User: The target is a gp53-like domain-containing protein from Yersinia pestis, possibly just one domain of it: MTSADTGSLPSGGTAVAAAKLATPRAIGGTNFDGTGNITPALCTSASKLQTARTIAGVAFDGQSNIAIPAGNVGAYTKAEVDSRIAARGAKNTASKAARGWWKCGDTGVIFQWGTVGRGNDLPVTFPIAFPAACISVQISQNSSQYGSSSTSNISASGKNRTGFVSHIYTNEVGADWLAVGY

The starting minibinder is: DDDDDDDDDDEEYRELYEFVKQYMKDQGYENVDPDMIFFFTMYAMMASRSRGMNIEQQKQMLKNMIDEIFGKN

Predicted complex (target, then binder):
Amino acid sequence: MTSADTGSLPSGGTAVAAAKLATPRAIGGTNFDGTGNITPALCTSASKLQTARTIAGVAFDGQSNIAIPAGNVGAYTKAEVDSRIAARGAKNTASKAARGWWKCGDTGVIFQWGTVGRGNDLPVTFPIAFPAACISVQISQNSSQYGSSSTSNISASGKNRTGFVSHIYTNEVGADWLAVGY
Amino acid sequence: DDDDDDDDDDEEYRELYEFVKQYMKDQGYENVDPDMIFFFTMYAMMASRSRGMNIEQQKQMLKNMIDEIFGKN
């Protein structure tokens, strides 16, 4: 009598199906015996990527650290940023003095200042000449006595690129002035 | 009374400073140098004290000067 006569599986034959494994086996840390579906545990780590990928043009498979050059992400290096900052220079310039000036580098506007002593018809020369024009000069009393005593006693006239004329009557002690131009 | 005078000067400075800043922006100078705004403001305050200008006269003087310097005459 053969197994074919009875419809039994031959010795050493391959079974069509099994209802259960004789001994459960772990799959991803979860026992499986074939009697039910399982959900294996999540993989907690990998030693490397099966296929390396690029990160900003640098190959990475997880086995070692990588360095990403700044240029690969369209950035300047620290040295390039520092060099660009240093190359800008100061846009504004000044002479910081009692007779001094300040120049806006972007616009060319210049403010100048100084003092003038007592006297009528005193020429005042600016610390530097205005390249194009002096627009206005203000002059104010630098007396220790404050009040409305004499706006008509202190004036400036004849402004040009290089200076103006100060008018300070004998009973005044002097004035500070501020000029603007370009 | 001295406190009131100090407050008035502080208010005048702030009002003129903001006026210069805004007027320069309106004329197309969006990144106006704060030092230049300061100098224009101080010029106007000095003119107020030496010429007796009120704040509207100071503002008109500032507009005229800025327009002349930057070619809006």

Where do they meet?

Advisor: The binder's second and third helices lie against a face made mostly of target strands. It includes the nonpolar W102, V109, F111, I135, L178 and V180 and the polar S136 and Q138, with N92, D106 and T107 in loops. Positions up to 73 here are the binder's, and higher ones are the target's. The structures, and every gain, loss or tie reported, are computational estimates rather than measurements. Each trial is compared with the parent, the best design so far.

User: What does F to L at position 39 do?

Advisor: F39, in the second helix, rests against the target's W102, F111 and W113. The mutation is predicted to impair binding. Leucine keeps W102 and F111 but loses W113, so a broad ring probably fills this aromatic patch better.

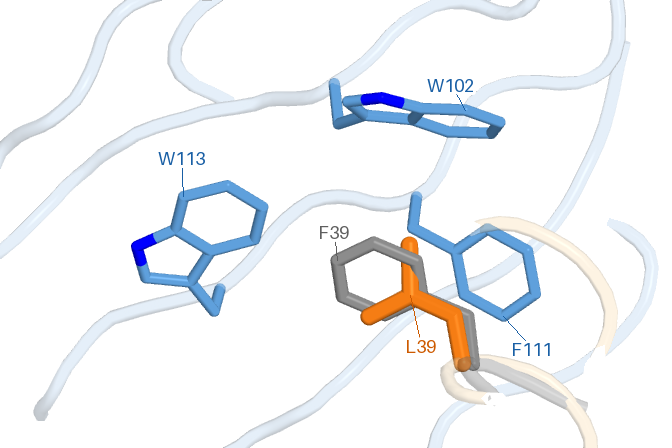
F to L at position 39 beside W102, F111 and W113, with the old side chain gray, the new one orange and target residues blue. Throughout, dashed lines are the polar contacts of just the one model drawn; a bond that most other predictions lack is treated as absent in the text.

User: And R to N at position 51?

Advisor: R51, in the same helix, hydrogen-bonds to the target's Q138. Predicted binding is about the same, so the parent stays. Asparagine keeps that bond, while binder S50 switches its own from Q138 to the backbone of I139. Arginine's length and charge appear dispensable.

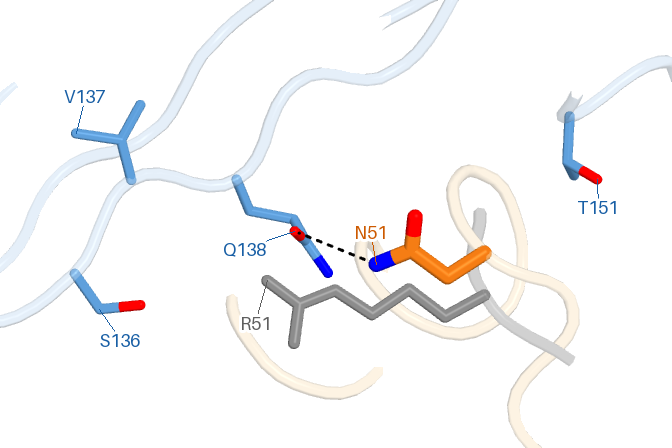
R to N at position 51, with S136, V137, Q138 and T151.

User: What about D to E at position 33?

Advisor: D33 sits in a loop and hydrogen-bonds to the target's N92. Glutamate is predicted to impair binding. It keeps the bond but lies near the negatively charged D106, and binder S50 loses its bond to Q138. Repulsion may contribute, outweighing new contacts from binder M36 to C104 and T107.

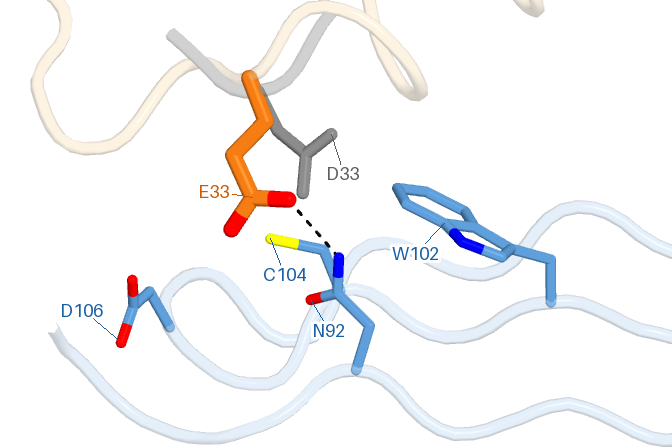
D to E at position 33, with N92, W102, C104 and D106.

User: How does M to I at position 65 fare?

Advisor: M65, in the third helix, touches the target's I135. This mutation is predicted to improve binding, and the design becomes the parent. Isoleucine also reaches S136 and V180, while binder M36 gains C104 and Y43 gains F111. A compact, branched side chain seems to fit these strands more snugly.

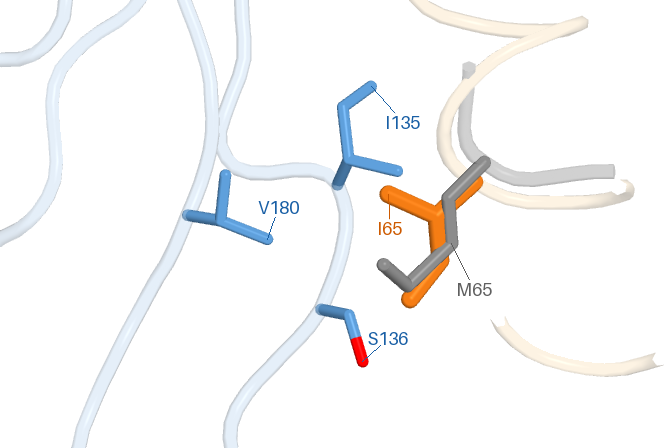
M to I at position 65, with I135, S136 and V180.

User: What happens with F to A at position 40?

Advisor: F40, in the second helix, lies against the target's F111. Alanine is predicted to impair binding severely. The binder has no reliable placement, so new contacts cannot be read. Removing the ring plausibly leaves a gap in the interface.

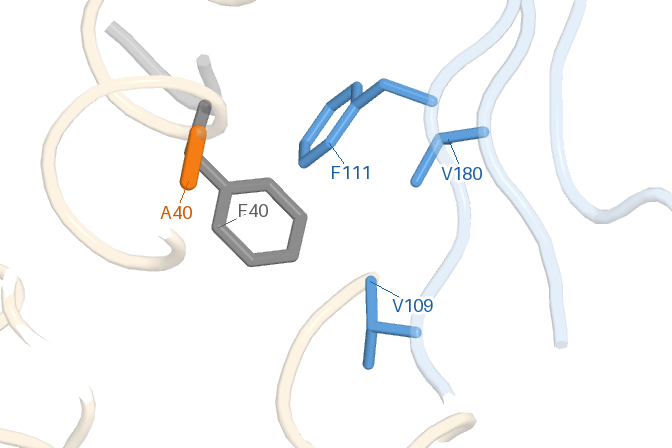
F to A at position 40, with V109, F111 and V180.

User: And F to S at position 40?

Advisor: The parent still has F40 against the target's F111. Serine, too, is predicted to impair binding greatly, leaving the binder's placement uncertain. A small polar group is probably a poor substitute for a ring on this nonpolar surface.

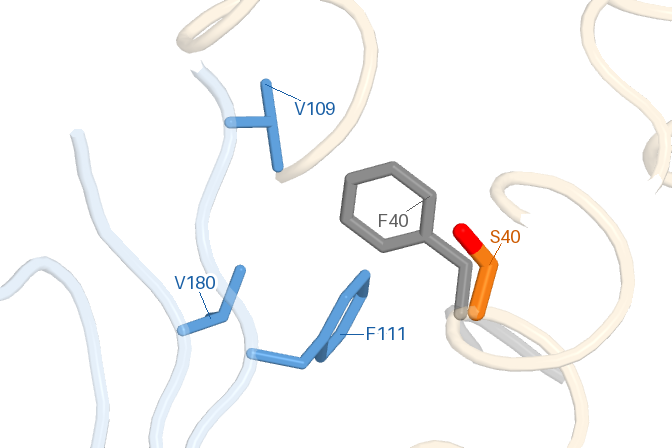
F to S at position 40, with V109, F111 and V180.

User: What about F to I at position 40?

Advisor: This replaces the same ring beside the target's F111. Again the mutation is predicted to impair binding sharply, with no dependable model of the complex. Hydrophobicity alone seems insufficient. All three substitutions suggest that phenylalanine's size and flat shape matter, for the interface or perhaps for the binder's own fold.

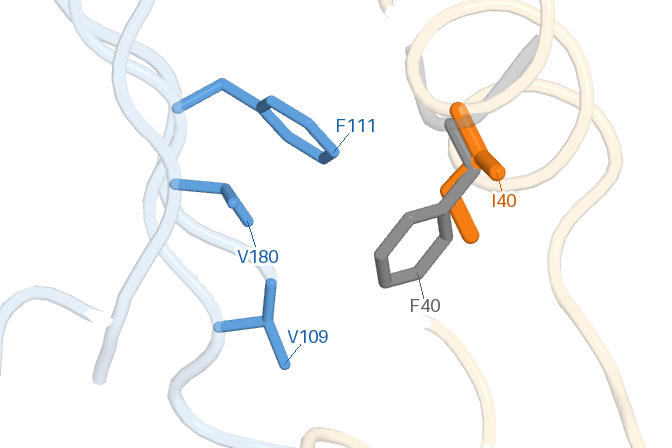
F to I at position 40, with V109, F111 and V180.

User: What does M to L at position 42 do?

Advisor: M42, in the second helix, only grazes the target's L178. Leucine is predicted to leave binding essentially unchanged and is not kept. It sits more firmly against L178, but that contact apparently adds little.

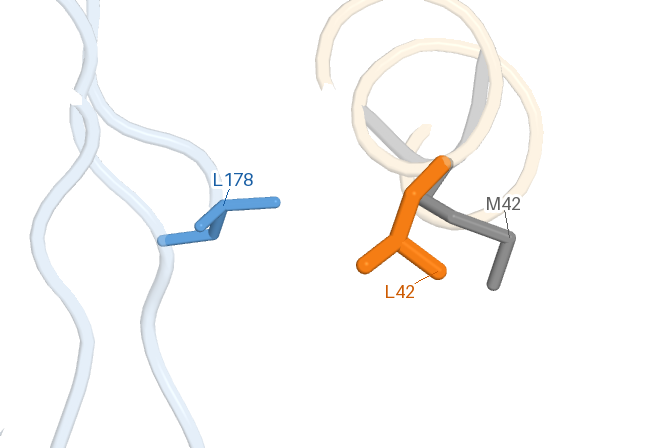
M to L at position 42, with L178.

User: And D to L at position 35?

Advisor: D35, early in the second helix, leans on the target's W102. The mutation is predicted to impair binding. Leucine still touches W102, but binder Y43 loses F111 and S50 loses S140. Although leucine generally suits a tryptophan neighbor, here it may shift the helix.

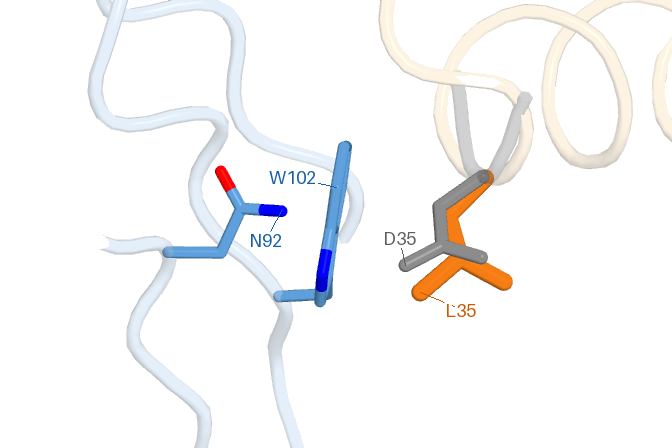
D to L at position 35, with N92 and W102.

User: How about E to R at position 68?

Advisor: E68, in the third helix, contacts the target's I135. Reversing the charge makes no appreciable difference to predicted binding, and the parent stands. Arginine touches I135 too, so the contact probably uses the carbon stretch both side chains have.

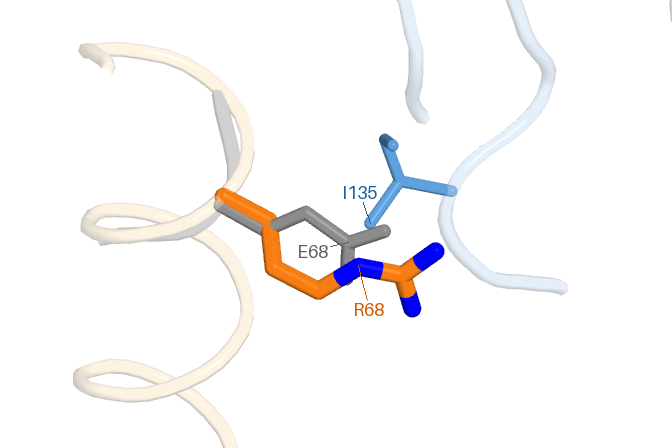
E to R at position 68, with I135.

User: What comes of D to V at position 35?

Advisor: The parent retains D35 against the target's W102. With valine, predicted binding holds about level, so aspartate stays. Valine touches W102, and binder Y43 again loses F111, but S50 keeps S140. The charge seems unnecessary, and the smaller valine may disturb the helix's placement less than leucine.

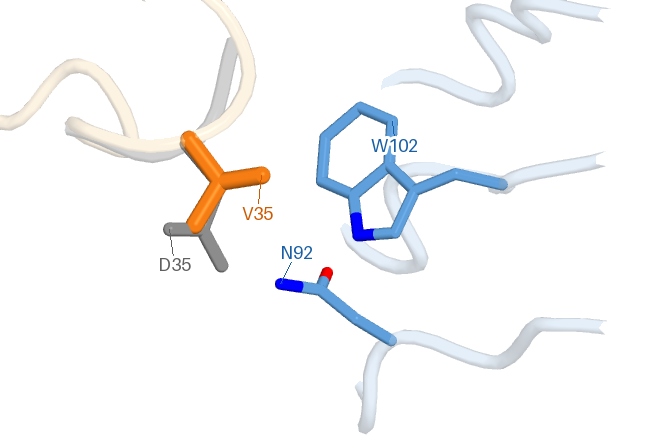
D to V at position 35, with N92 and W102.

User: And R to A at position 51?

Advisor: In this parent, R51 just brushes the target's Q138 and T151. The mutation is predicted to have little effect on binding and is not adopted. Alanine keeps only a faint contact with T151. Together with the asparagine trial, this suggests that the side chain contributes little.

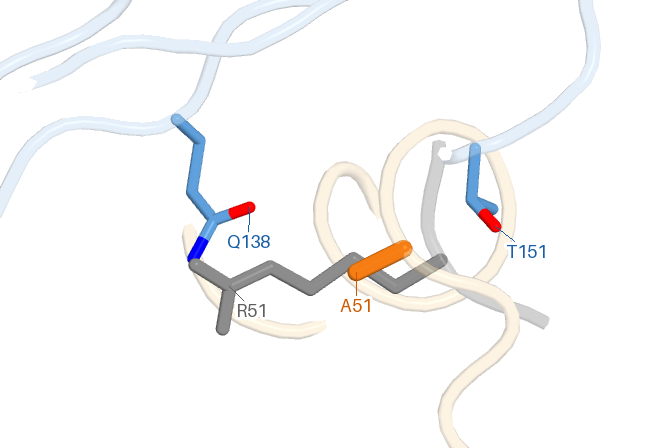
R to A at position 51, with Q138 and T151.

User: What about Y to T at position 29?

Advisor: Y29 lies in a loop and makes no lasting contact with the target. Predicted binding hardly moves, so the parent remains. Threonine likewise stays off the interface, which probably explains the tie, although binder S50 gains a hydrogen bond to the backbone of I139.

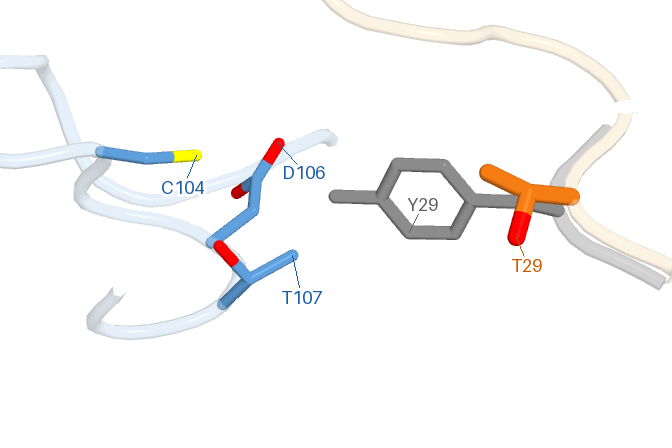
Y to T at position 29, with C104, D106 and T107.

User: How does A to Q at position 47 fare?

Advisor: A47, in the second helix, lightly touches the target's Q138. Glutamine is predicted to impair binding substantially. It presses against Q138 and hydrogen-bonds to it, while binder M36 loses C104. The contacts do not readily explain so large a drop, but the extra bulk may keep the helix from settling.

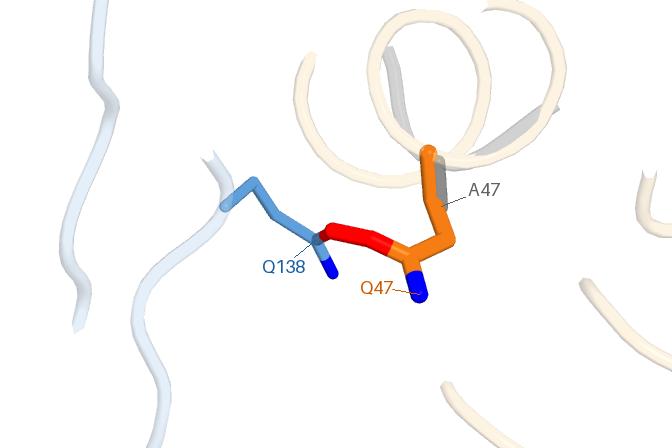
A to Q at position 47, with Q138.

User: And F to A at position 39?

Advisor: F39 still spans the target's W102, F111 and W113. The mutation is predicted to impair binding heavily, more than leucine there. Alanine reaches only F111, and new hydrogen bonds from the backbone of binder Y43 and A47 to Q138 do not compensate. The penalty seems to grow as less of the aromatic patch is covered.

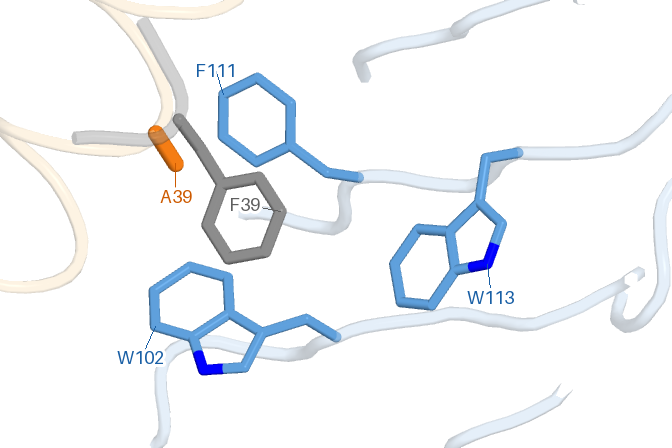
F to A at position 39, with W102, F111 and W113.

User: What does M to L at position 36 do?

Advisor: M36, in the second helix, meets the target's W102, C104 and V109. Leucine is predicted to improve binding, making this the new parent. It keeps those neighbors and adds T107, and the backbone of binder Y43 and A47 now hydrogen-bonds to Q138. The branched side chain likely fills this spot better and helps seat the helix.

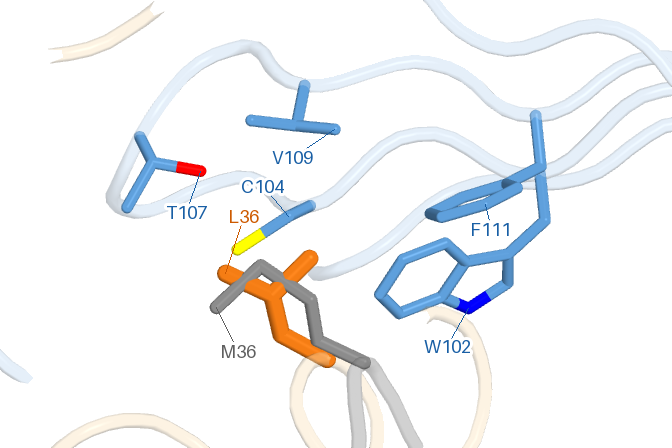
M to L at position 36, with W102, C104, T107, V109 and F111.

User: And I to M at position 65?

Advisor: I65 touches the target's I135, S136 and V180. Restoring methionine is predicted to impair binding, so isoleucine stays. Methionine contacts only I135, which suggests that isoleucine's closer fit still matters with L36 present.

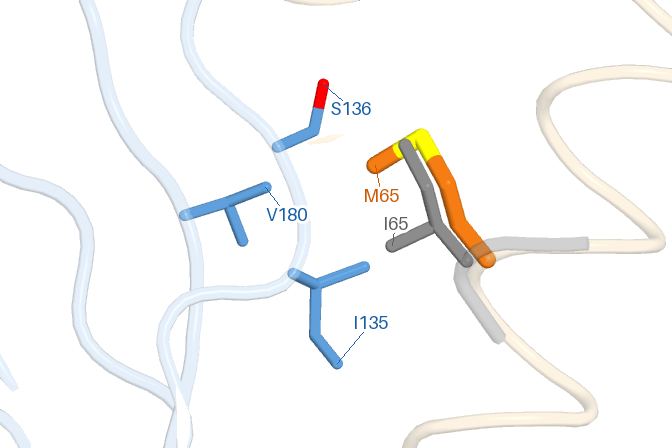
I to M at position 65, with I135, S136 and V180.

User: Which design is best overall?

Advisor: It carries M to I at position 65 and M to L at position 36. It is predicted to bind far better than the start, with a confidently modelled interface.

Its sequence is: DDDDDDDDDDEEYRELYEFVKQYMKDQGYENVDPDLIFFFTMYAMMASRSRGMNIEQQKQMLKNIIDEIFGKN

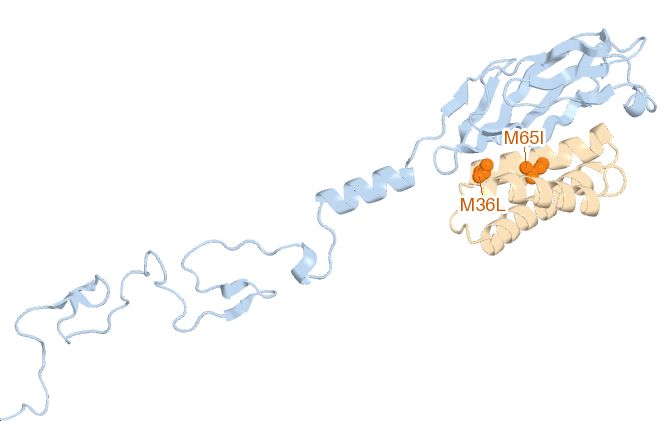
The whole final complex, with the target pale blue, the binder pale orange and the side chains that differ from the start as orange spheres.

User: What does this target want from a binder?

Advisor: The predictions favor close nonpolar packing across the strands. They prefer phenylalanine at binder position 39, against W102 and F111, and at 40, against F111. They favor branched side chains over methionine at two places: leucine at 36, among W102, C104, T107 and V109, and isoleucine at 65, by I135, S136 and V180. Position 47, facing Q138, does better with small alanine.

Binder Y43 lies centrally, hydrogen-bonding to S136, Q138 and the backbone of V137, while M46, I69 and F70 extend the packing. These are untested, so their importance is inferred from contacts alone. Positions 29, 42, 51 and 68 tolerate the substitutions tried, and 35 accepts valine.

The predictions argue against removing the rings at 39 or 40, and against glutamine at 47, leucine at 35 and glutamate at 33, near the target's D106. An added hydrogen bond to Q138 appears not to make up for a poor fit.